Client: What is the target, and where does the binder sit?

Consultant: It is a TonB-dependent receptor plug domain-containing protein from Portibacter lacus. The site spans an acidic strand, a helical patch with exposed aromatic rings, and a partly hydrophobic corner.

Client: Here is the target sequence: MNPEPSVDLVGHLRKFSGVRINGQGRSAQVFIRSQNKGESKVAFFVDGKQMYSFADTYVLVSGTKLEYIEVLKDPGDVAFYGVRGSEGVINIKTR

And the starting nanobody: QVKLEESGGGSVQTGGSLRLTCAASGRTSGLHRMGWFRQAPGKEREFVSGIYWDSGITGYADSVKGRFTISRDNAKNTVDLQMNSLKPEDTAIYYCAAKVRVRPTLPGEFHSYWGQGTQVTVSS

Here is the predicted structure of the unmutated complex.
């Protein structure tokens, strides 16, 4: 048993200095860098598959064990994912 | 510690080809990604190409797509960069880089390692 309270995906993401989050739970909006206007333009991948939304990502991750999370904002890092117009990529690997 | 050693640099005329190799040694069990960056005099270091160690997924800078091909050999802990149709603009010091996962805890901790660089010169 983990003696600490459970940490959800939002809690994990708050640990990254370049990530800003408005709200909580599945309804949270996730931003990379200092862009808090409008809708989030961050692309989410779980095990190589692009997710339609943060809400879908949040729900999927809640049912899995996580291996690691990467926050990818530099051009070299995002080049692996072929995403256009995104402000960055959050890549999640599950167990 | 991970040590990266580049080889294959040199001089070539426009339109020529070179193949760069980078060998990783040391504590390589956590290799996550390997790739290449380059830096021309007076310019910022820029990403060239990279490959995820386990999945083999590759990425390329727009300026090299279709001309450069990255590949890896997991058994030898090497990555190769095949550089075709070289242009004077490709002249730079090419650096091998690796990201290595150093702790299994969430969210995961990765360290970056760099080689010493190898010169590529493309003449007109």
């Amino acid at each position: 048993m983990n003696p600490e309270p459970s940490v959800d995906l939002v809690g994990h993401l708050r640990k990254f200095s370049g990530v800003r989050i408005n709200g909580q739970g599945r309804s949270a909006q996730v931003f990379i860098r200092s862009q808090n206007k409008g809708e989030s333009k961050v692309a989410f991948f779980v095990d190589g598959k692009q997710m339609y939304s943060f809400a879908d990502t949040y729900v999927l991750v809640s049912g899995t064990k996580l291996e690691y999370i990467e926050v990818l904002k530099d051009p070299g890092d995002v080049a692996f994912y072929g995403v256009r117009g995104s402000e960055g990529v959050i890549n999640i690997k599950t167990r | 510690q991970v040590k990266l050693e580049e080889s294959g640099g040199g001089s070539v005329q426009t339109g020529g080809s070179l193949r760069l190799t980078c060998a990783a040694s040391g504590r390589t069990s956590g290799l996550h990604r390997m790739g290449w960056f380059r830096q021309a005099p007076g310019k910022e270091r820029e990403f060239v190409s990279g490959i995820y160690w386990d999945s083999g997924i590759t990425g390329y800078a727009d300026s090299v797509k279709g001309r450069f091909t990255i590949s890896r050999d997991n058994a030898k802990n090497t990555v190769d960069l095949q550089m075709n149709s070289l242009k004077p603009e490709d002249t730079a010091i090419y650096y091998c880089a690796a990201k290595v996962r150093v702790r299994p805890t969430l969210p995961g901790e990765f360290h970056s390692y760099w080689g010493q660089g190898t010169q590529v010169t493309v003449s007109s």

Consultant: Numbering is sequential along each chain, not an antibody scheme. Every structure and outcome here comes from prediction rather than experiment.

Client: The first trial is Y to L at position 52, in CDR2. The tyrosine lies against target F80 and Y81 and hydrogen-bonds to E70 and Y81. What happens?

Consultant: Predicted affinity holds about level, so the starting design remains the incumbent, our best so far. Leucine keeps only the F80 contact, though a new salt bridge from binder K99 to target D77 may compensate.

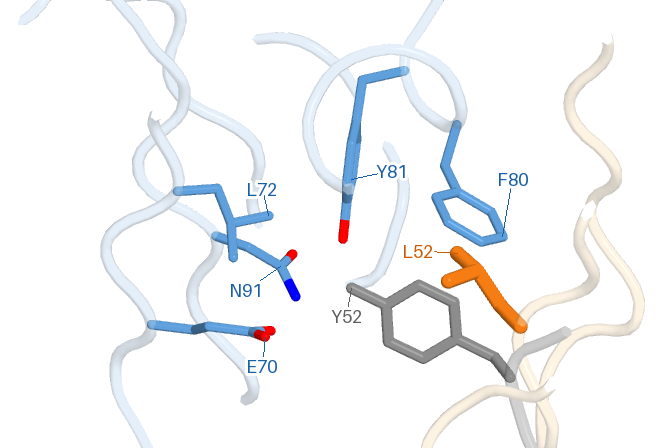
Y to L at position 52, with the old side chain gray, the new orange, and target E70, F80 and Y81 blue. Dashes in these pictures mark polar contacts in a single prediction; only those that persist from model to model count as bonds in the text.

Client: What about G to D at position 59, where CDR2 grazes target A79 and F80?

Consultant: That is predicted to destabilize the complex greatly. No reliable pose emerges; perhaps a carboxylate fits poorly so close to the target's F80 ring.

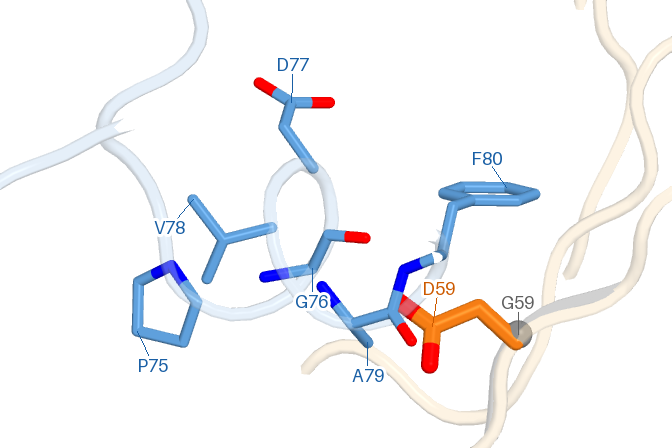
G to D at position 59, overlaid on the earlier pose beside target D77, A79 and F80.

Client: And G to R at position 59, replacing that same glycine?

Consultant: Predicted affinity falls. Arginine rests on target F80, but binder Y52 and H32 lose interactions with target E70. Both results suggest there is little room here.

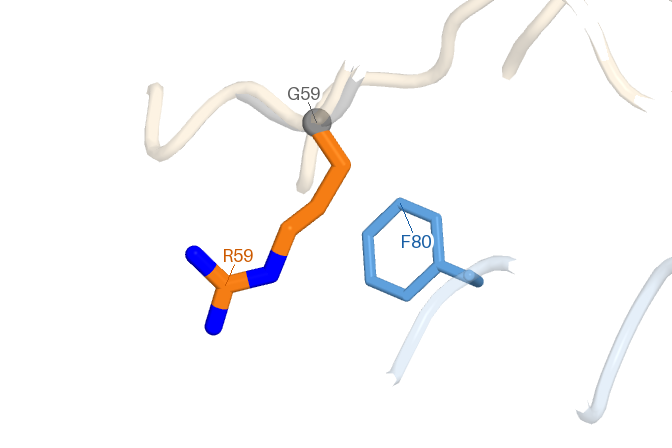
G to R at position 59 near target F80, with the old binder overlaid on the new pose.

Client: How about S to D at position 55? This CDR2 serine has no consistent partner.

Consultant: This is expected to be a stronger binder and becomes the incumbent. Aspartate forms a salt bridge with target K93, the likely source of the gain. Binder Y52 also hydrogen-bonds to target N91, and binder K99 pairs with target D77.

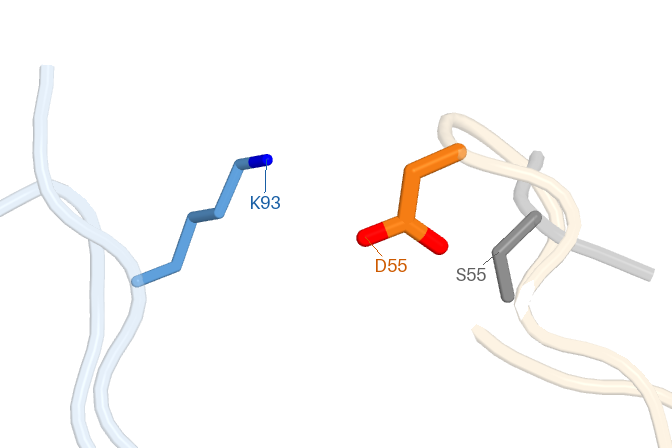
S to D at position 55, with target K93.

Client: In CDR3, what does L to V at position 106 do? The leucine nestles against target H12, L66 and Y68.

Consultant: It is predicted to destabilize the complex. Valine keeps target H12 and L66 but misses Y68, plausibly because it is shorter, and binder D55 loses its salt bridge.

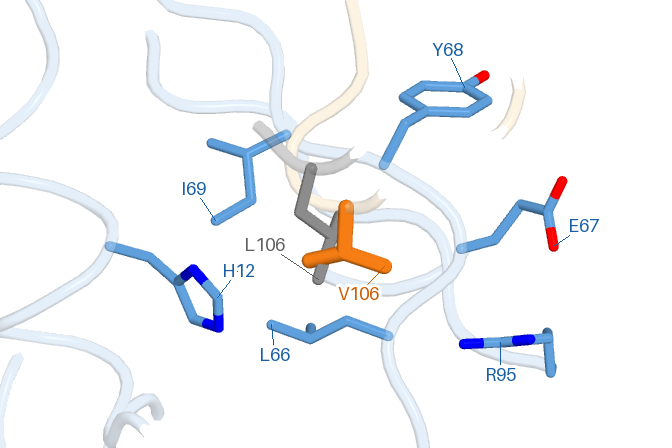
L to V at position 106, with target H12, L66 and Y68.

Client: Suppose we combine H to Y at position 32, in CDR1, with Y to E at position 52? The histidine contacts target Y68 and E70; the tyrosine, E70, F80, Y81 and N91.

Consultant: Predicted affinity falls sharply. Binder Y32 hydrogen-bonds to target Y68, E70 and N91, while E52 retains target F80 and Y81. Binder R33 switches from target D77 to E70. These contacts don't explain so large a drop, and neither substitution can be blamed alone.

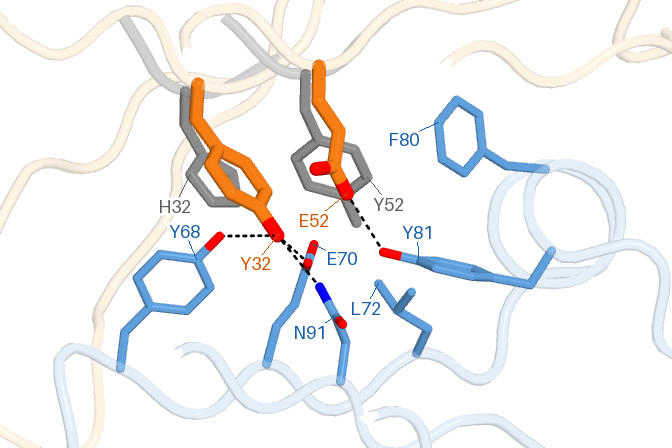
H to Y at position 32 and Y to E at position 52, with target Y68, E70, F80 and Y81.

Client: What of Y to L at position 52 with D55 present, now that the tyrosine also reaches target N91?

Consultant: This time a weaker binder is expected. Leucine again touches only target F80. It gives up a richer hydrogen-bond network than before, which may explain the difference.

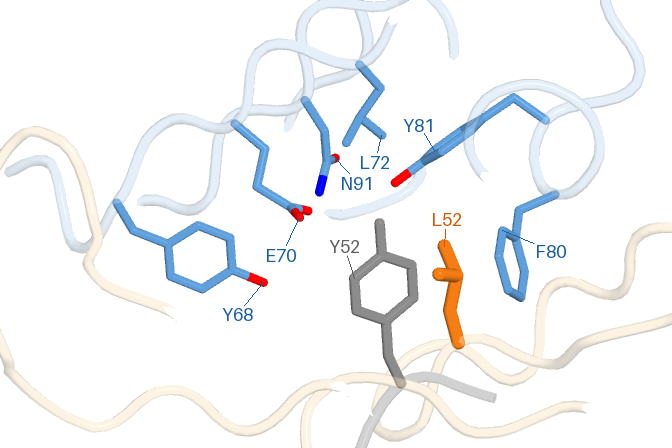
Y to L at position 52, with target E70, F80, Y81 and N91.

Client: Take R to E at position 33, in CDR1, with G to R at position 59. The original arginine pairs with target D77 and leans on F80, which the glycine skims.

Consultant: Together they are predicted to destabilize the complex severely, leaving no dependable pose. Glutamate may be repelled by the target's acidic residues, but R59 is already unfavorable alone in the starting design.

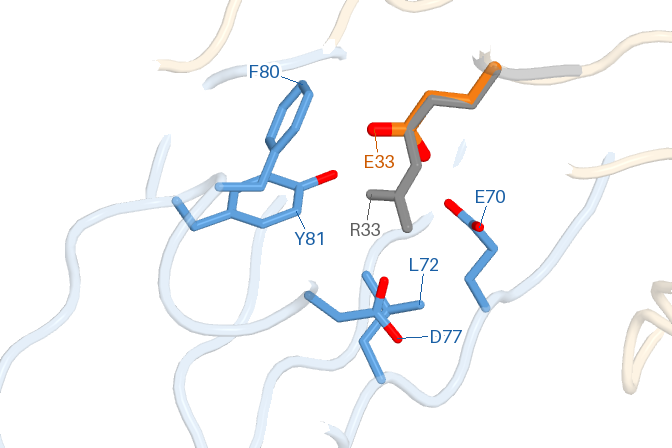
R to E at position 33, overlaid on the earlier pose near target E70, D77 and F80.

Client: And Y to K at position 52, replacing the ring that meets target E70, F80, Y81 and N91?

Consultant: Predicted affinity falls. Lysine preserves the F80 and Y81 contacts but not the bonds to E70 and N91, and binder D55's salt bridge disappears. A positive charge near binder R33 may also be unwelcome.

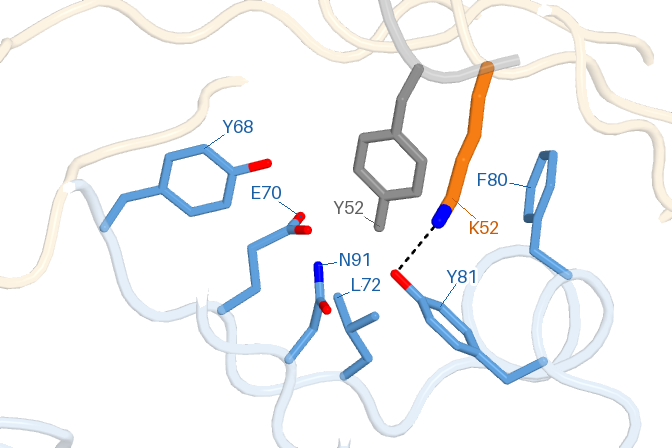
Y to K at position 52, with target E70, F80, Y81 and N91.

Client: What about L to A at position 106, trimming the side chain against target H12, L66 and Y68?

Consultant: The result is expected to be a weaker binder. Alanine only brushes target H12 and K15, and binder P107 loses its backbone hydrogen bond to target I69. The loop probably needs more hydrophobic bulk to stay seated.

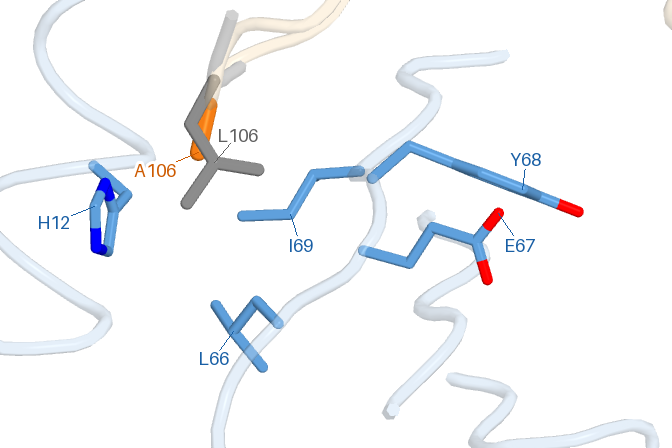
L to A at position 106, with target H12, L66, Y68 and I69.

Client: How does G to L at position 50 fare? This CDR2 glycine just reaches target F80.

Consultant: Predicted affinity falls. Leucine presses on F80, but binder R33 loses that ring and binder Y52 loses its packing against target Y81. The added bulk seems to displace useful neighbors.

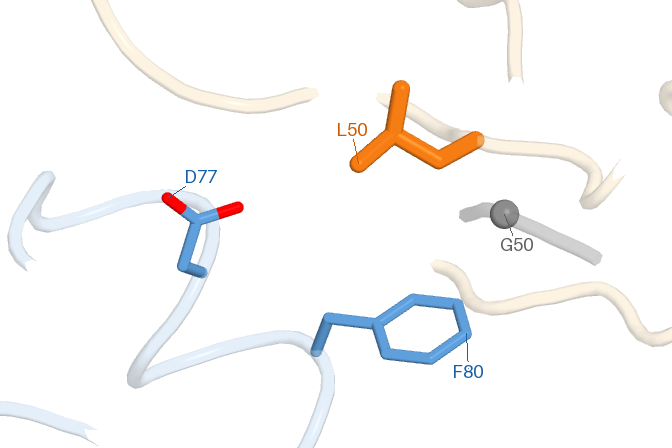
G to L at position 50, with target D77 and F80.

Client: Now L to V at position 106 with P to I at position 107? The leucine touches target H12, L66 and Y68; the proline touches K15 and F16 and bonds to I69's backbone.

Consultant: The pair is predicted to stabilize the complex and joins D55 in the incumbent. Binder V106 contacts target H12, L66 and I69 and takes over the backbone bond, while I107 covers target H12, K15 and F16. Since valine alone is unfavorable, replacing proline may let the loop settle differently around it.

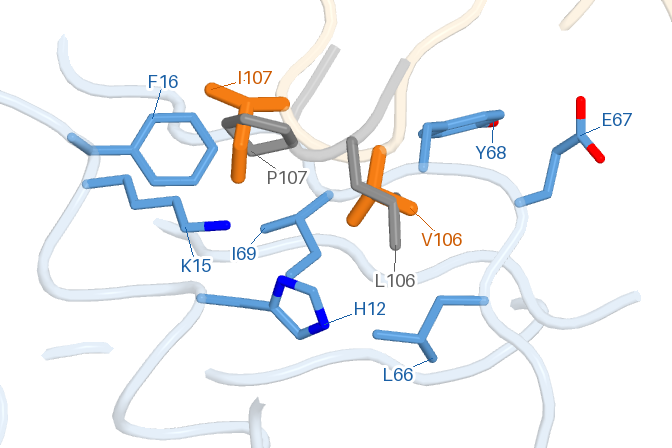
L to V at position 106 and P to I at position 107, with target H12, F16, L66 and I69.

Client: On that background, what about Y to E at position 52? The tyrosine still engages target E70, F80, Y81 and N91.

Consultant: Predicted affinity rises, and E52 is carried forward. It sits against target F80 and hydrogen-bonds to Y81. Binder R33 loses target D77 but bonds to Y81, and binder G108 gains a backbone bond to target I69. Glutamate may help orient R33, as leucine and lysine could not. Its earlier poor showing involves both Y32 and a different CDR3, so context appears to matter.

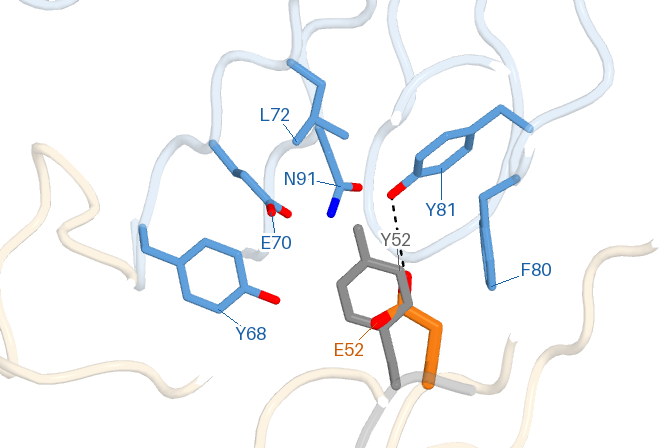
Y to E at position 52, with target E70, F80 and Y81.

Client: Consider R to K at position 33 with G to P at position 108. The arginine contacts target E70, F80 and Y81, and the glycine makes that backbone bond.

Consultant: A much weaker binder is expected. Lysine keeps target E70 and Y81 but loses F80. Proline touches target Y68 but loses the I69 bond, probably because it lacks an amide hydrogen. Either loss could contribute.

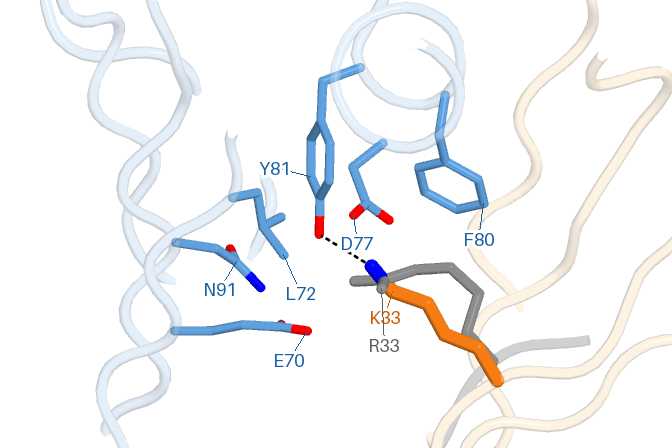
R to K at position 33, with target E70, F80 and Y81.

Client: What about P to R at position 104 with T to S at position 105? In CDR3, the proline has no stable contact, and the threonine skims target E67 and Y68.

Consultant: Predicted affinity is essentially unchanged, so the incumbent stays. Serine skims the same residues, and arginine forms a salt bridge with target E67, perhaps too exposed to add much.

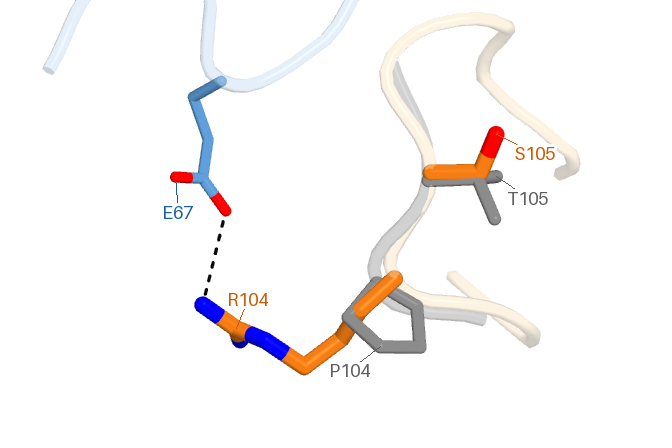
P to R at position 104 and T to S at position 105, with target E67.

Client: And P to R at position 104 alone, replacing that unengaged proline?

Consultant: It is predicted to leave stability about the same and is not kept. Arginine finds no lasting partner, suggesting that its salt bridge is marginal.

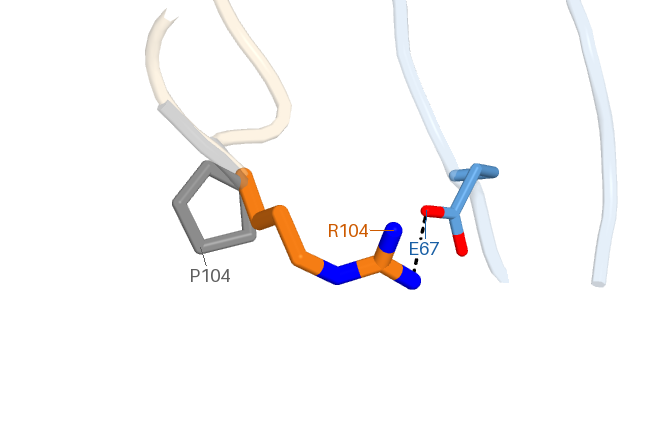
P to R at position 104, with target E67.

Client: How about T to W at position 105 with G to M at position 108? The threonine lightly meets target E67 and Y68, and the glycine bonds to I69.

Consultant: Predicted affinity falls steeply. Tryptophan only grazes target E67, Y68 and R95, while methionine keeps the backbone bond and touches Y68. Binder R101 loses packing against target E67 and Y68 and a hydrogen bond to E67's backbone, so one or both larger side chains may crowd it out.

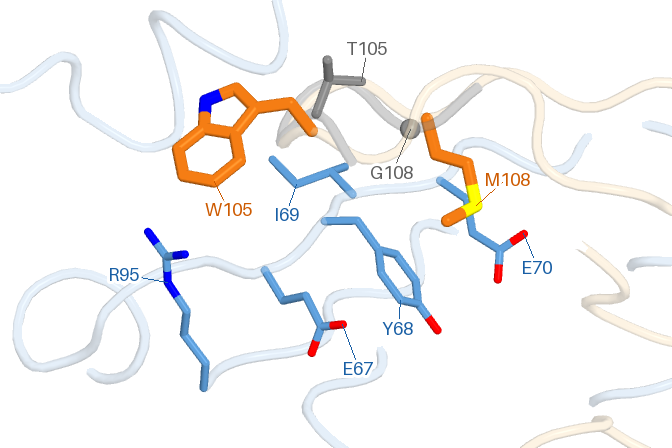
T to W at position 105 and G to M at position 108, with target E67, Y68, I69 and R95.

Client: Which design comes out best overall?

Consultant: The one carrying D55, V106, I107 and E52. It is expected to be a far stronger binder than the start, with a confidently modelled interface.

Its sequence is: QVKLEESGGGSVQTGGSLRLTCAASGRTSGLHRMGWFRQAPGKEREFVSGIEWDDGITGYADSVKGRFTISRDNAKNTVDLQMNSLKPEDTAIYYCAAKVRVRPTVIGEFHSYWGQGTQVTVSS

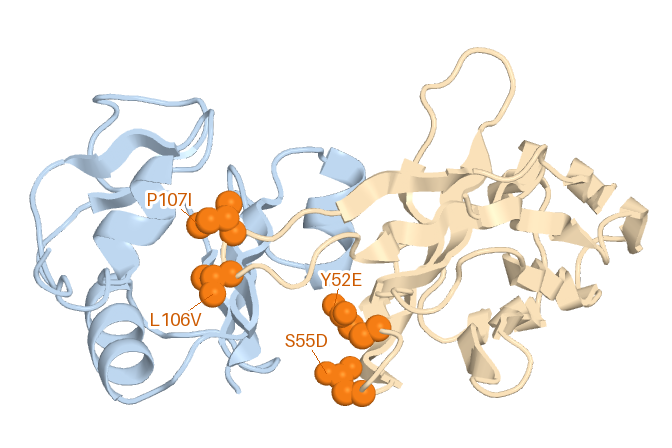
The final complex, with the target pale blue, the binder pale orange, and side chains that differ from the start as orange spheres.

Client: So what does this target want from a binder?

Consultant: Along the target's strand, the predictions favor binder R101 pairing with target E67, binder H32 and F110 against target Y68 and E70, and backbone bonds from binder V106 and G108 to target I69. The branched hydrophobic pair V106 and I107 suits the target's corner of H12, F16 and L66.

Around target F80, they favor binder F47, R33 and, with this CDR3, E52; the latter two also hydrogen-bond to target Y81. Complementary charges complete the fit: binder R33, K99 and D62 pair with target E70, D77 and R84, respectively. Aspartate at binder position 55 is favored too, although its bridge to target K93 is absent from the final model.

The predictions discourage enlarging binder G50 or G59, shrinking position 106 to alanine, or putting lysine at 52. Combinations replacing H32, R33 or G108 also fare badly. An added contact seems to be worth little if it dislodges those already there.